# A helical minibinder against a bacterial MazG-like domain

The surface covered by the binder was a mostly helical stretch of a bacterial NTP pyrophosphohydrolase MazG-like domain-containing protein. It ran from a loop aspartate, across a hydrophobic patch around a phenylalanine, to a group of glutamates and a lysine. All structures and outcomes here came from a prediction model, and real binding may differ.

Target sequence: MSVITLPERACMADYQRYIHELEAMHGWLEVDLVHNGFLMTEEVGELFKAIRNYEKLFRECKGDDGQPAEQTPDEDTLREQARSEAADEIADVLNYLLAIANRLDIDVERAFRRKNSNNQRRRWA

Starting binder, 88 residues: HRERRLRRLQRRLVRVRDRAVDLVKAGVSDGDAGRLLFLHARAASILRDAEKASDEDFEEVEEEAVDALEELEDFADRAEEALEERNQ

Backbone model:
Amino acid sequence: MSVITLPERACMADYQRYIHELEAMHGWLEVDLVHNGFLMTEEVGELFKAIRNYEKLFRECKGDDGQPAEQTPDEDTLREQARSEAADEIADVLNYLLAIANRLDIDVERAFRRKNSNNQRRRWA
Amino acid sequence: HRERRLRRLQRRLVRVRDRAVDLVKAGVSDGDAGRLLFLHARAASILRDAEKASDEDFEEVEEEAVDALEELEDFADRAEEALEERNQ
Repeated sequence: MSVITLPERACMADYQRYIHELEAMHGWLEVDLVHNGFLMTEEVGELFKAIRNYEKLFRECKGDDGQPAEQTPDEDTLREQARSEAADEIADVLNYLLAIANRLDIDVERAFRRKNSNNQRRRWA
Repeated sequence: HRERRLRRLQRRLVRVRDRAVDLVKAGVSDGDAGRLLFLHARAASILRDAEKASDEDFEEVEEEAVDALEELEDFADRAEEALEERNQ
């Protein structure tokens, strides 16, 4: 089986193609849209777990003099592990977003550009 | 031993997820669809915790996973009943 690749300067369409090929390789293209929604929401929950862990480890503890709490080497290692876990969950959520976009024939780059042009004009409450 | 128990719970999660998907496709209320989505994500998260649990913690986390699966299964029963009543 050939390896699925991305060009070094990949665009959103390359990522959408990559995900389509990955799903084809594993037989996942038959998983319907609602089912993929359930799976994506599971990964969103895992991302929230990773975010909460990261925030707990990075919370600044101000003493009476306002100085941040001193960190130990074990905390630096745990912080990096939490960041790595969050990165994995971000990738999982992105993969499901791309899989859903593919099933709906949505060009993600065009959708992003259109939506964010409108967001720049949005009045914030 | 714990791997077999985990695999049994994983199969149970898959089965109830498939059922929840079918209920959403069948047109349960927006509220019931949202609750199914939430309960499934919660059960899946706890089961992942059980997969990562130390041997010391495993049985407690496994019990929590079973409880979450039962809550999802019970709600799926209620959502199905509500859908059937609405369609009669």

Helix 1 of the binder laid Arg17, Ala20, Val21 and Val24 over the hydrophobic patch, while its Lys25 paired with target Asp32. Helix 2 brought Leu36, Leu37 and His40 against target Phe38, then continued toward the charged end, which it met with Ser45, Arg48 and Asp49. Each step made several swaps, always in the binder, on the best design so far.

## The two helices and the ends of the site

The first step, A20M, K25L, H40V and S45Y, scored far below the start. Binder Ala20 and His40 had touched target Phe38, Lys25 had formed a salt bridge with target Asp32, and Ser45 had hydrogen-bonded to target Glu46 and Lys49. The model could not place the variant reliably, so lost charge and added bulk were only possible explanations.

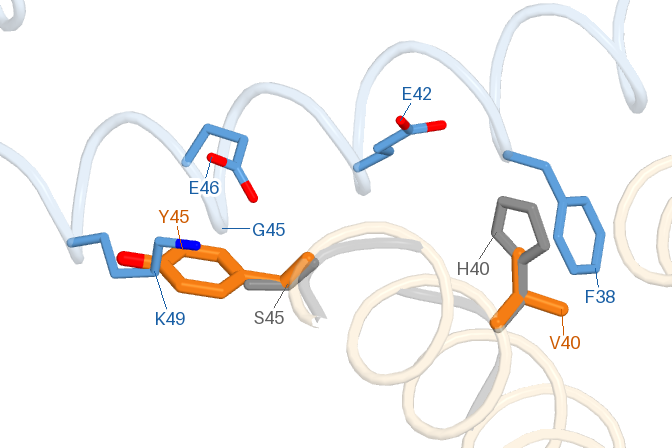
S45Y and H40V, laid onto the earlier pose near target Phe38, Glu42, Glu46 and Lys49, with old side chains gray, new ones orange and target residues blue. Here and below, any dashes link polar atoms that lie close in one sampled model; only those that persist from model to model count as bonds in the text.

With D18A, K25Y, L37V and K52D, computed binding went down, and the binder's position became uncertain. Binder Asp18 and Lys52 had made little or no contact. Likelier causes were tyrosine's inability to form a salt bridge with target Asp32, or valine's shorter reach toward target Phe38 and Thr41.

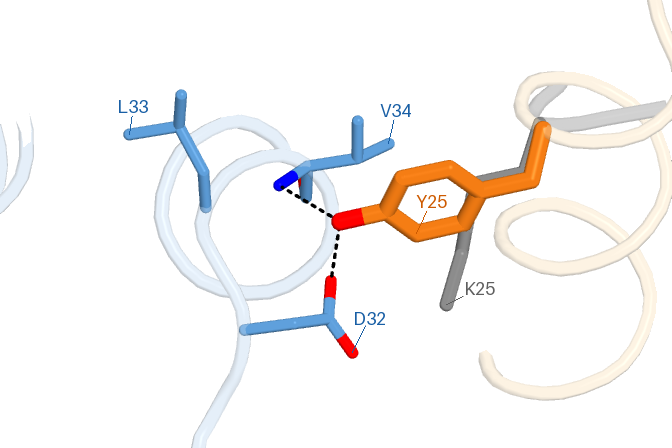
K25Y beside target Asp32, Leu33 and Val34.

D18L, K25E and R48Y together were predicted to weaken binding greatly. Binder Arg48 had bridged to target Glu42 and Glu43, which tyrosine could not do, and Glu25 would have faced the like charge of target Asp32. No dependable complex emerged, plausibly because both ends of the site had lost a positive partner.

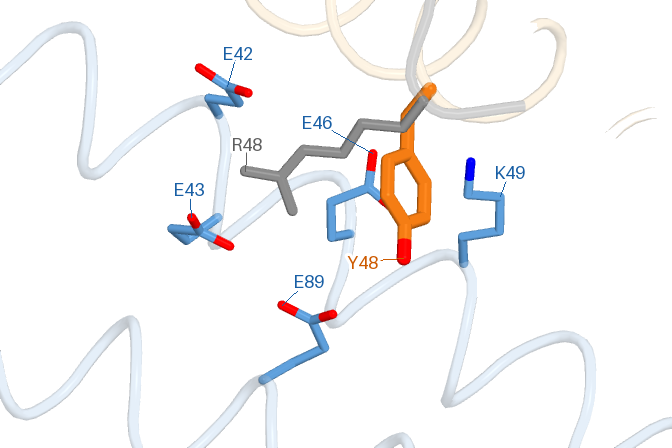
R48Y among target Glu42, Glu43, Glu46, Lys49 and Glu89.

## Helix 2, from target Phe38 to Lys49

The next step combined L37V, H40Y, A41L and S45A, and computed binding fell steeply. The original binder residues had followed the target helix from Phe38 past Thr41 to Glu46 and Lys49. Tyrosine and leucine may have crowded this seam, and alanine lacked serine's hydroxyl, but the docking was too uncertain to tell.

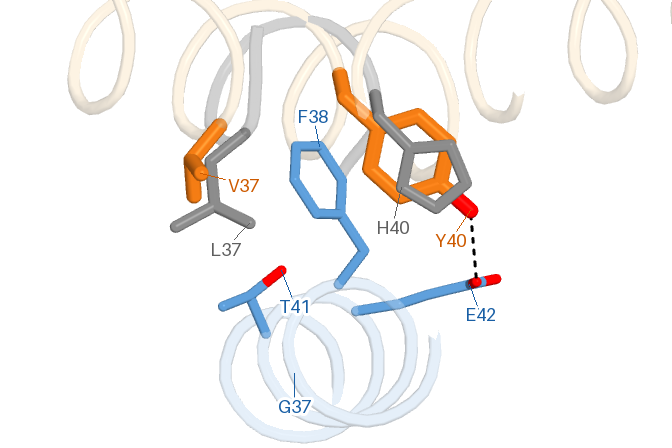
L37V and H40Y near target Phe38, Thr41 and Glu42.

A variant with L36M, A44D and D49F scored well below the start. Binder Leu36 had touched target Phe38, Ala44 had rested on target Glu42, and Asp49 had paired with target Lys49. The new arrangement was unresolved, though putting an acid against Glu42 and removing one from beside Lys49 both looked electrostatically costly.

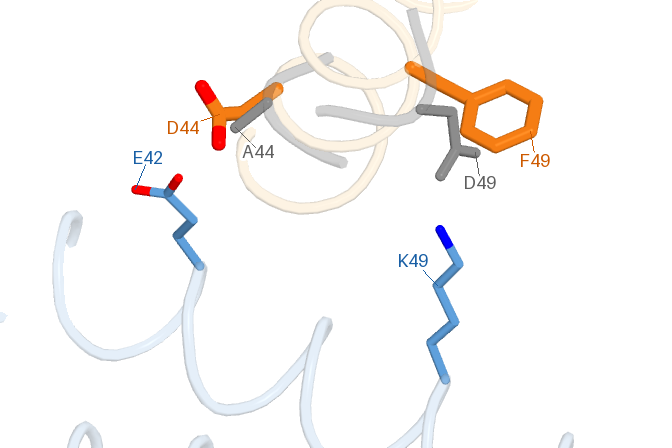
A44D and D49F with target Glu42 and Lys49.

## Helix 1 on the hydrophobic patch, and its neighbors

For R17W, A20L and K25Q, the prediction was much weaker binding. Binder Arg17 had stretched across target His35, Phe38 and Leu39, with Ala20 tucked against Phe38. Bulkier replacements may not have fitted, and glutamine offered target Asp32 no charge. The model gave no trustworthy placement to check this against.

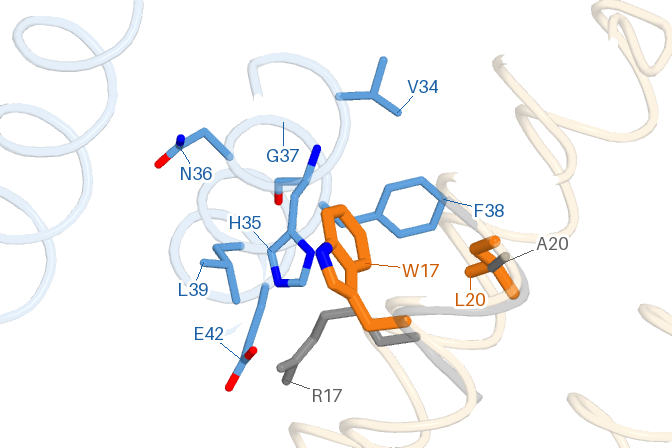
R17W and A20L, laid onto the earlier pose near target His35, Phe38 and Leu39.

A20I, K25R and L37A sent computed binding sharply down. Arginine preserved the charge facing target Asp32, yet the binder found no settled position. Enlarging binder Ala20 while trimming Leu37 may have spoiled the fit around target Phe38, which both had touched.

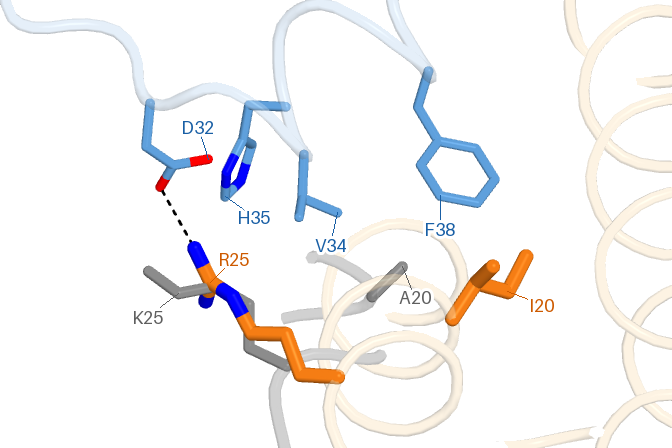
K25R and A20I near target Asp32, Val34 and Phe38.

The step carrying V21K, A41G and R48S also scored far below the start, leaving the complex poorly defined. Binder Val21 had nestled among target Val34, His35 and Phe38, a largely nonpolar spot ill suited to lysine. Glycine removed the methyl group that had met target Thr41, and serine could not replace the salt bridges of binder Arg48.

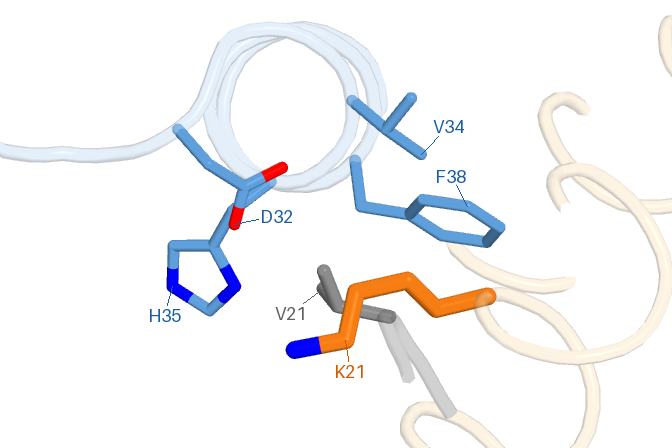
V21K beside target Val34, His35 and Phe38.

Next came R17Q, V24I, K25R and A44G, which were predicted to weaken binding considerably. Binder Val24 had lain against target Val34 and Phe38, and isoleucine added just one carbon. Glutamine shortened binder position 17, and glycine, a poor helix former, took away the side chain facing target Glu42. With no reliable structure, the cause stayed open.

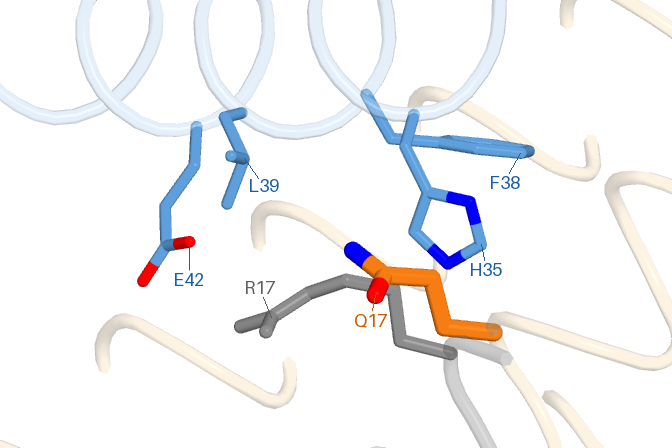
R17Q near target His35, Phe38, Leu39 and Glu42.

Computed binding dropped a long way with V21L, K25R, S45Y and R48H, and the placement was again doubtful. Leucine kept binder position 21 hydrophobic but changed its shape. At the charged end, bulky tyrosine and a shorter, mostly neutral histidine may have disrupted the bonds that binder Ser45 and Arg48 had made with the target glutamates. None of the swaps up to here was kept.

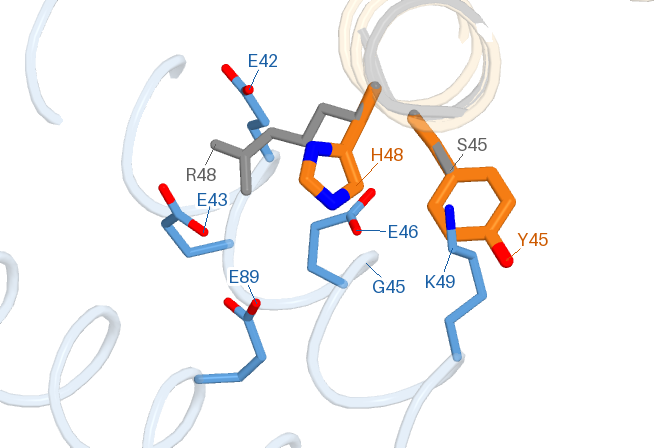
R48H and S45Y, laid onto the earlier pose near target Glu42, Glu43, Glu46 and Lys49.

## Around target Phe38 and Glu42

R35E, L37I, H40N and A41V scored far above the start, and all four were carried forward. Binder Asn40 still touched target Phe38, as histidine had, and added a hydrogen bond to target Glu42. Ile37 kept leucine's contacts with target Phe38 and Thr41, Val41 took alanine's place against Thr41, and Glu35 stayed clear of the target.

The new bond and a snugger fit from the branched side chains were plausible reasons, though no swap was tested alone. The gain came even though binder Leu36 drew away from target Phe38, Ser45 lost its bond to target Glu46, and Arg48 stopped lying against target Glu42 while keeping that salt bridge.

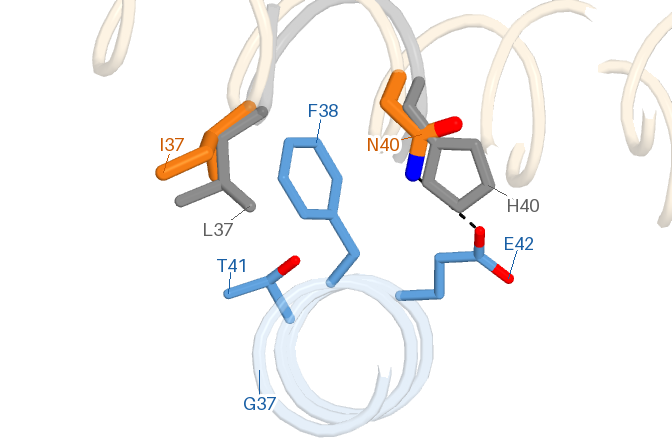
L37I and H40N near target Phe38, Thr41 and Glu42.

On this new background, A20M, V21I, V24A and I37V were predicted to weaken binding severely. All four binder positions had touched target Phe38, and Val21 and Val24 had also met target Val34. The variant could not be docked with any certainty, suggesting that shape mattered here as well as hydrophobicity.

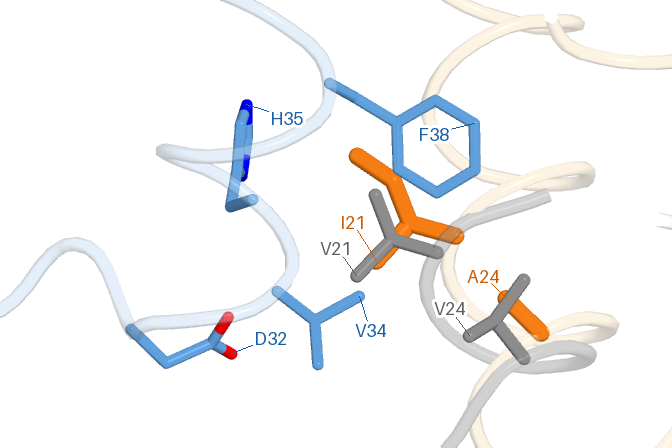
V21I and V24A near target Val34, His35 and Phe38.

With R17K, L36I and R48H, computed binding went far down. Binder Arg17 had by then acquired a salt bridge to target Glu42; lysine kept it but lost the contacts with target Phe38 and Leu39. His48 hydrogen-bonded to target Glu46 but gave up the bridges to Glu42 and Glu43. Binder Ile36 met target Phe38 more fully than leucine had, which apparently could not offset the loss of the arginines.

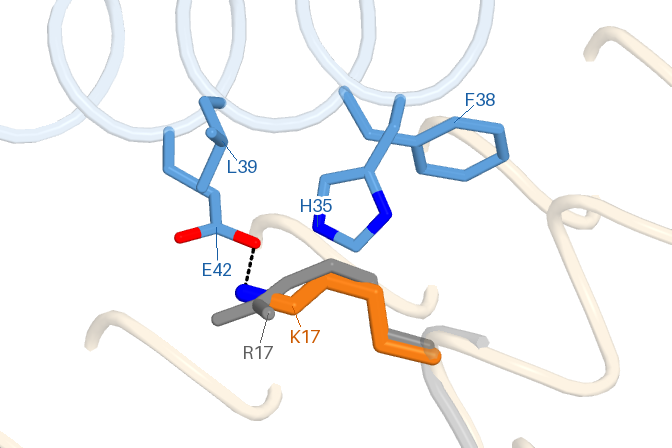
R17K near target His35, Phe38, Leu39 and Glu42.

D74R, E80Q and Q88S scored about level with the best design so far and were not kept. These binder positions, in helix 3 and the tail, had no lasting contact with the target before or after.

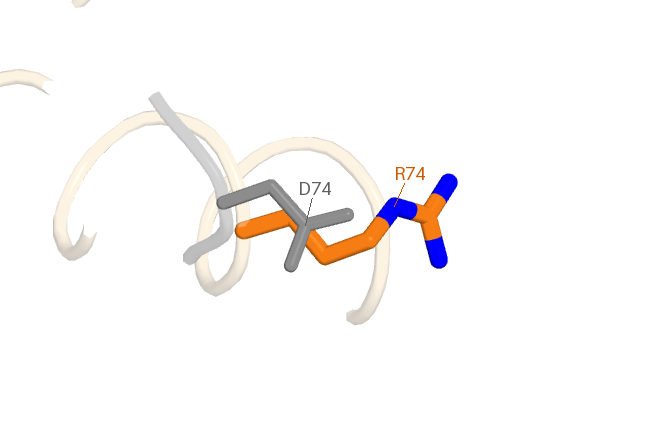
D74R, with no target residue close enough to draw.

The combination of A20F, V24I and L36I scored far below the best design so far. Binder Phe20 and Ile24 kept their predecessors' partners, and Ile36 moved onto target Phe38, but binder Ile37 lost its contact with that ring. Extra bulk around Phe38 may have displaced a better-fitting side chain.

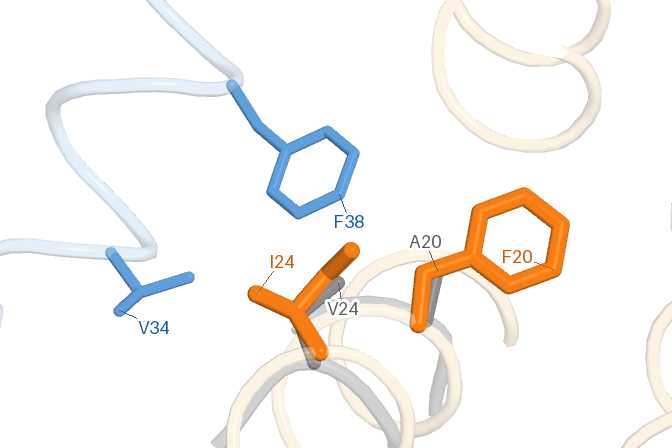
V24I and A20F against target Val34 and Phe38.

## The rim and the charged contacts

L13H, D18N and E64R were predicted to strengthen binding, and all three were carried forward. Binder His13 grazed target Glu42, which leucine had not reached, Asn18 brushed target His35 as aspartate had, and Arg64 made no contact. Binder Arg17 settled against target Glu42, while Arg48 lost its salt bridge to that residue. A more positive binder may have suited this acidic surface, but the small contact changes did not clearly explain the gain.

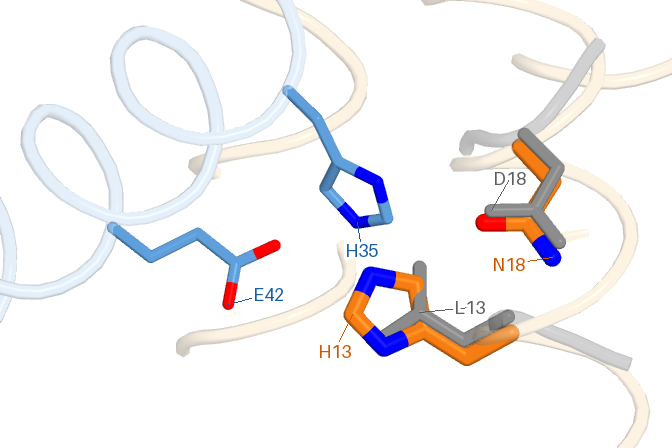
D18N and L13H near target His35 and Glu42.

Computed binding held steady with Q10R, R11E and E85A, which were left behind. None of these binder positions engaged the target in either form. Binder His13 gained a hydrogen bond to target Glu42, without an evident benefit.

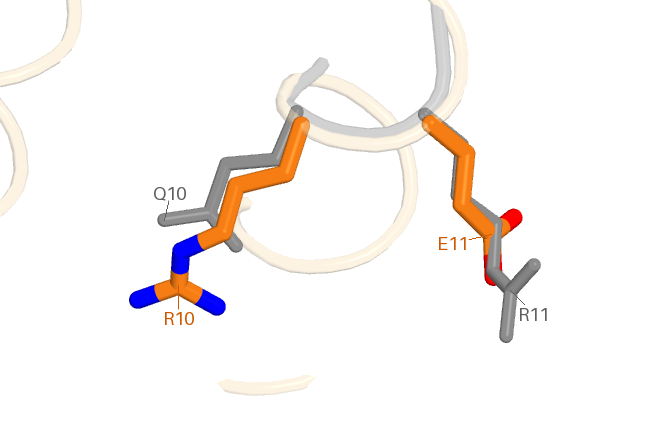
Q10R and R11E, with no target residue close enough to draw.

R17M, K25M, A44Q and R48K brought computed binding far below that of the best design so far. The methionines removed the charges paired with target Glu42 and Asp32, glutamine added bulk where binder Ala44 had met Glu42, and lysine replaced the arginine bridging to target Glu43. The model lost any clear placement, perhaps because so many charged contacts were disturbed at once.

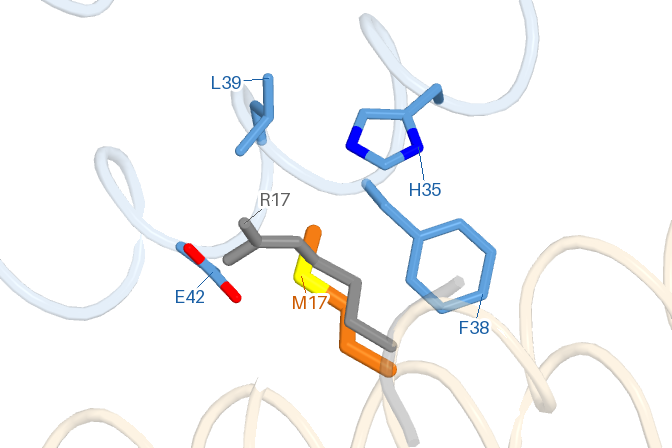
R17M near target His35, Phe38, Leu39 and Glu42.

## The whole interface

The best design overall carried L13H, D18N, R35E, L37I, H40N, A41V and E64R. It scored far above the start, and its interface was modelled with confidence.

Final binder: HRERRLRRLQRRHVRVRNRAVDLVKAGVSDGDAGELIFLNVRAASILRDAEKASDEDFEEVEERAVDALEELEDFADRAEEALEERNQ

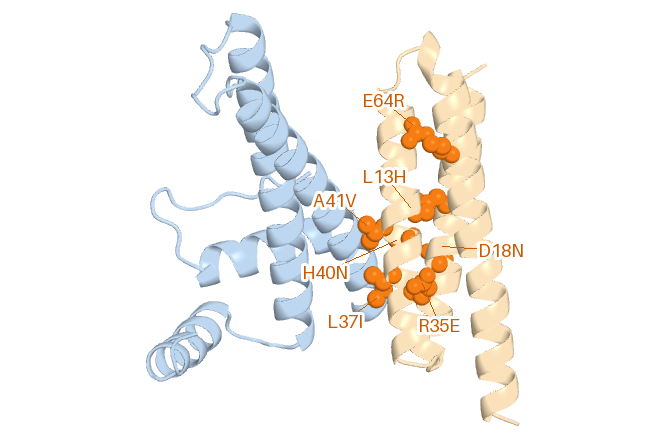
The final complex, with the target pale blue, the binder pale orange and side chains that differ from the start as orange spheres.

Because swaps always came in groups, what this target wanted could be inferred only from patterns. The predictions favored a close, modestly sized hydrophobic fit around target Phe38 and Val34, supplied by binder Ala20, Val21, Val24 and Ile37, with Val41 against target Thr41. Beside it, they favored a small polar side chain, Asn40, able to touch Phe38 and hydrogen-bond to target Glu42, along with a compact Ala44.

Toward the edges, the predictions favored complementary charges. Binder Arg17 covered target Phe38 and Leu39 while pairing with Glu42, Lys25 met target Asp32, and Arg48 met target Glu43. Binder Ser45 and Asp49 held target Lys49.

The changes to avoid, on these predictions, were enlarging binder Ala20, reshaping Val21 or Val24, shortening position 37, and putting acids opposite the target's acids. Every variant that replaced binder Arg17, Lys25 or Arg48 also scored lower, even when the replacement kept the positive charge.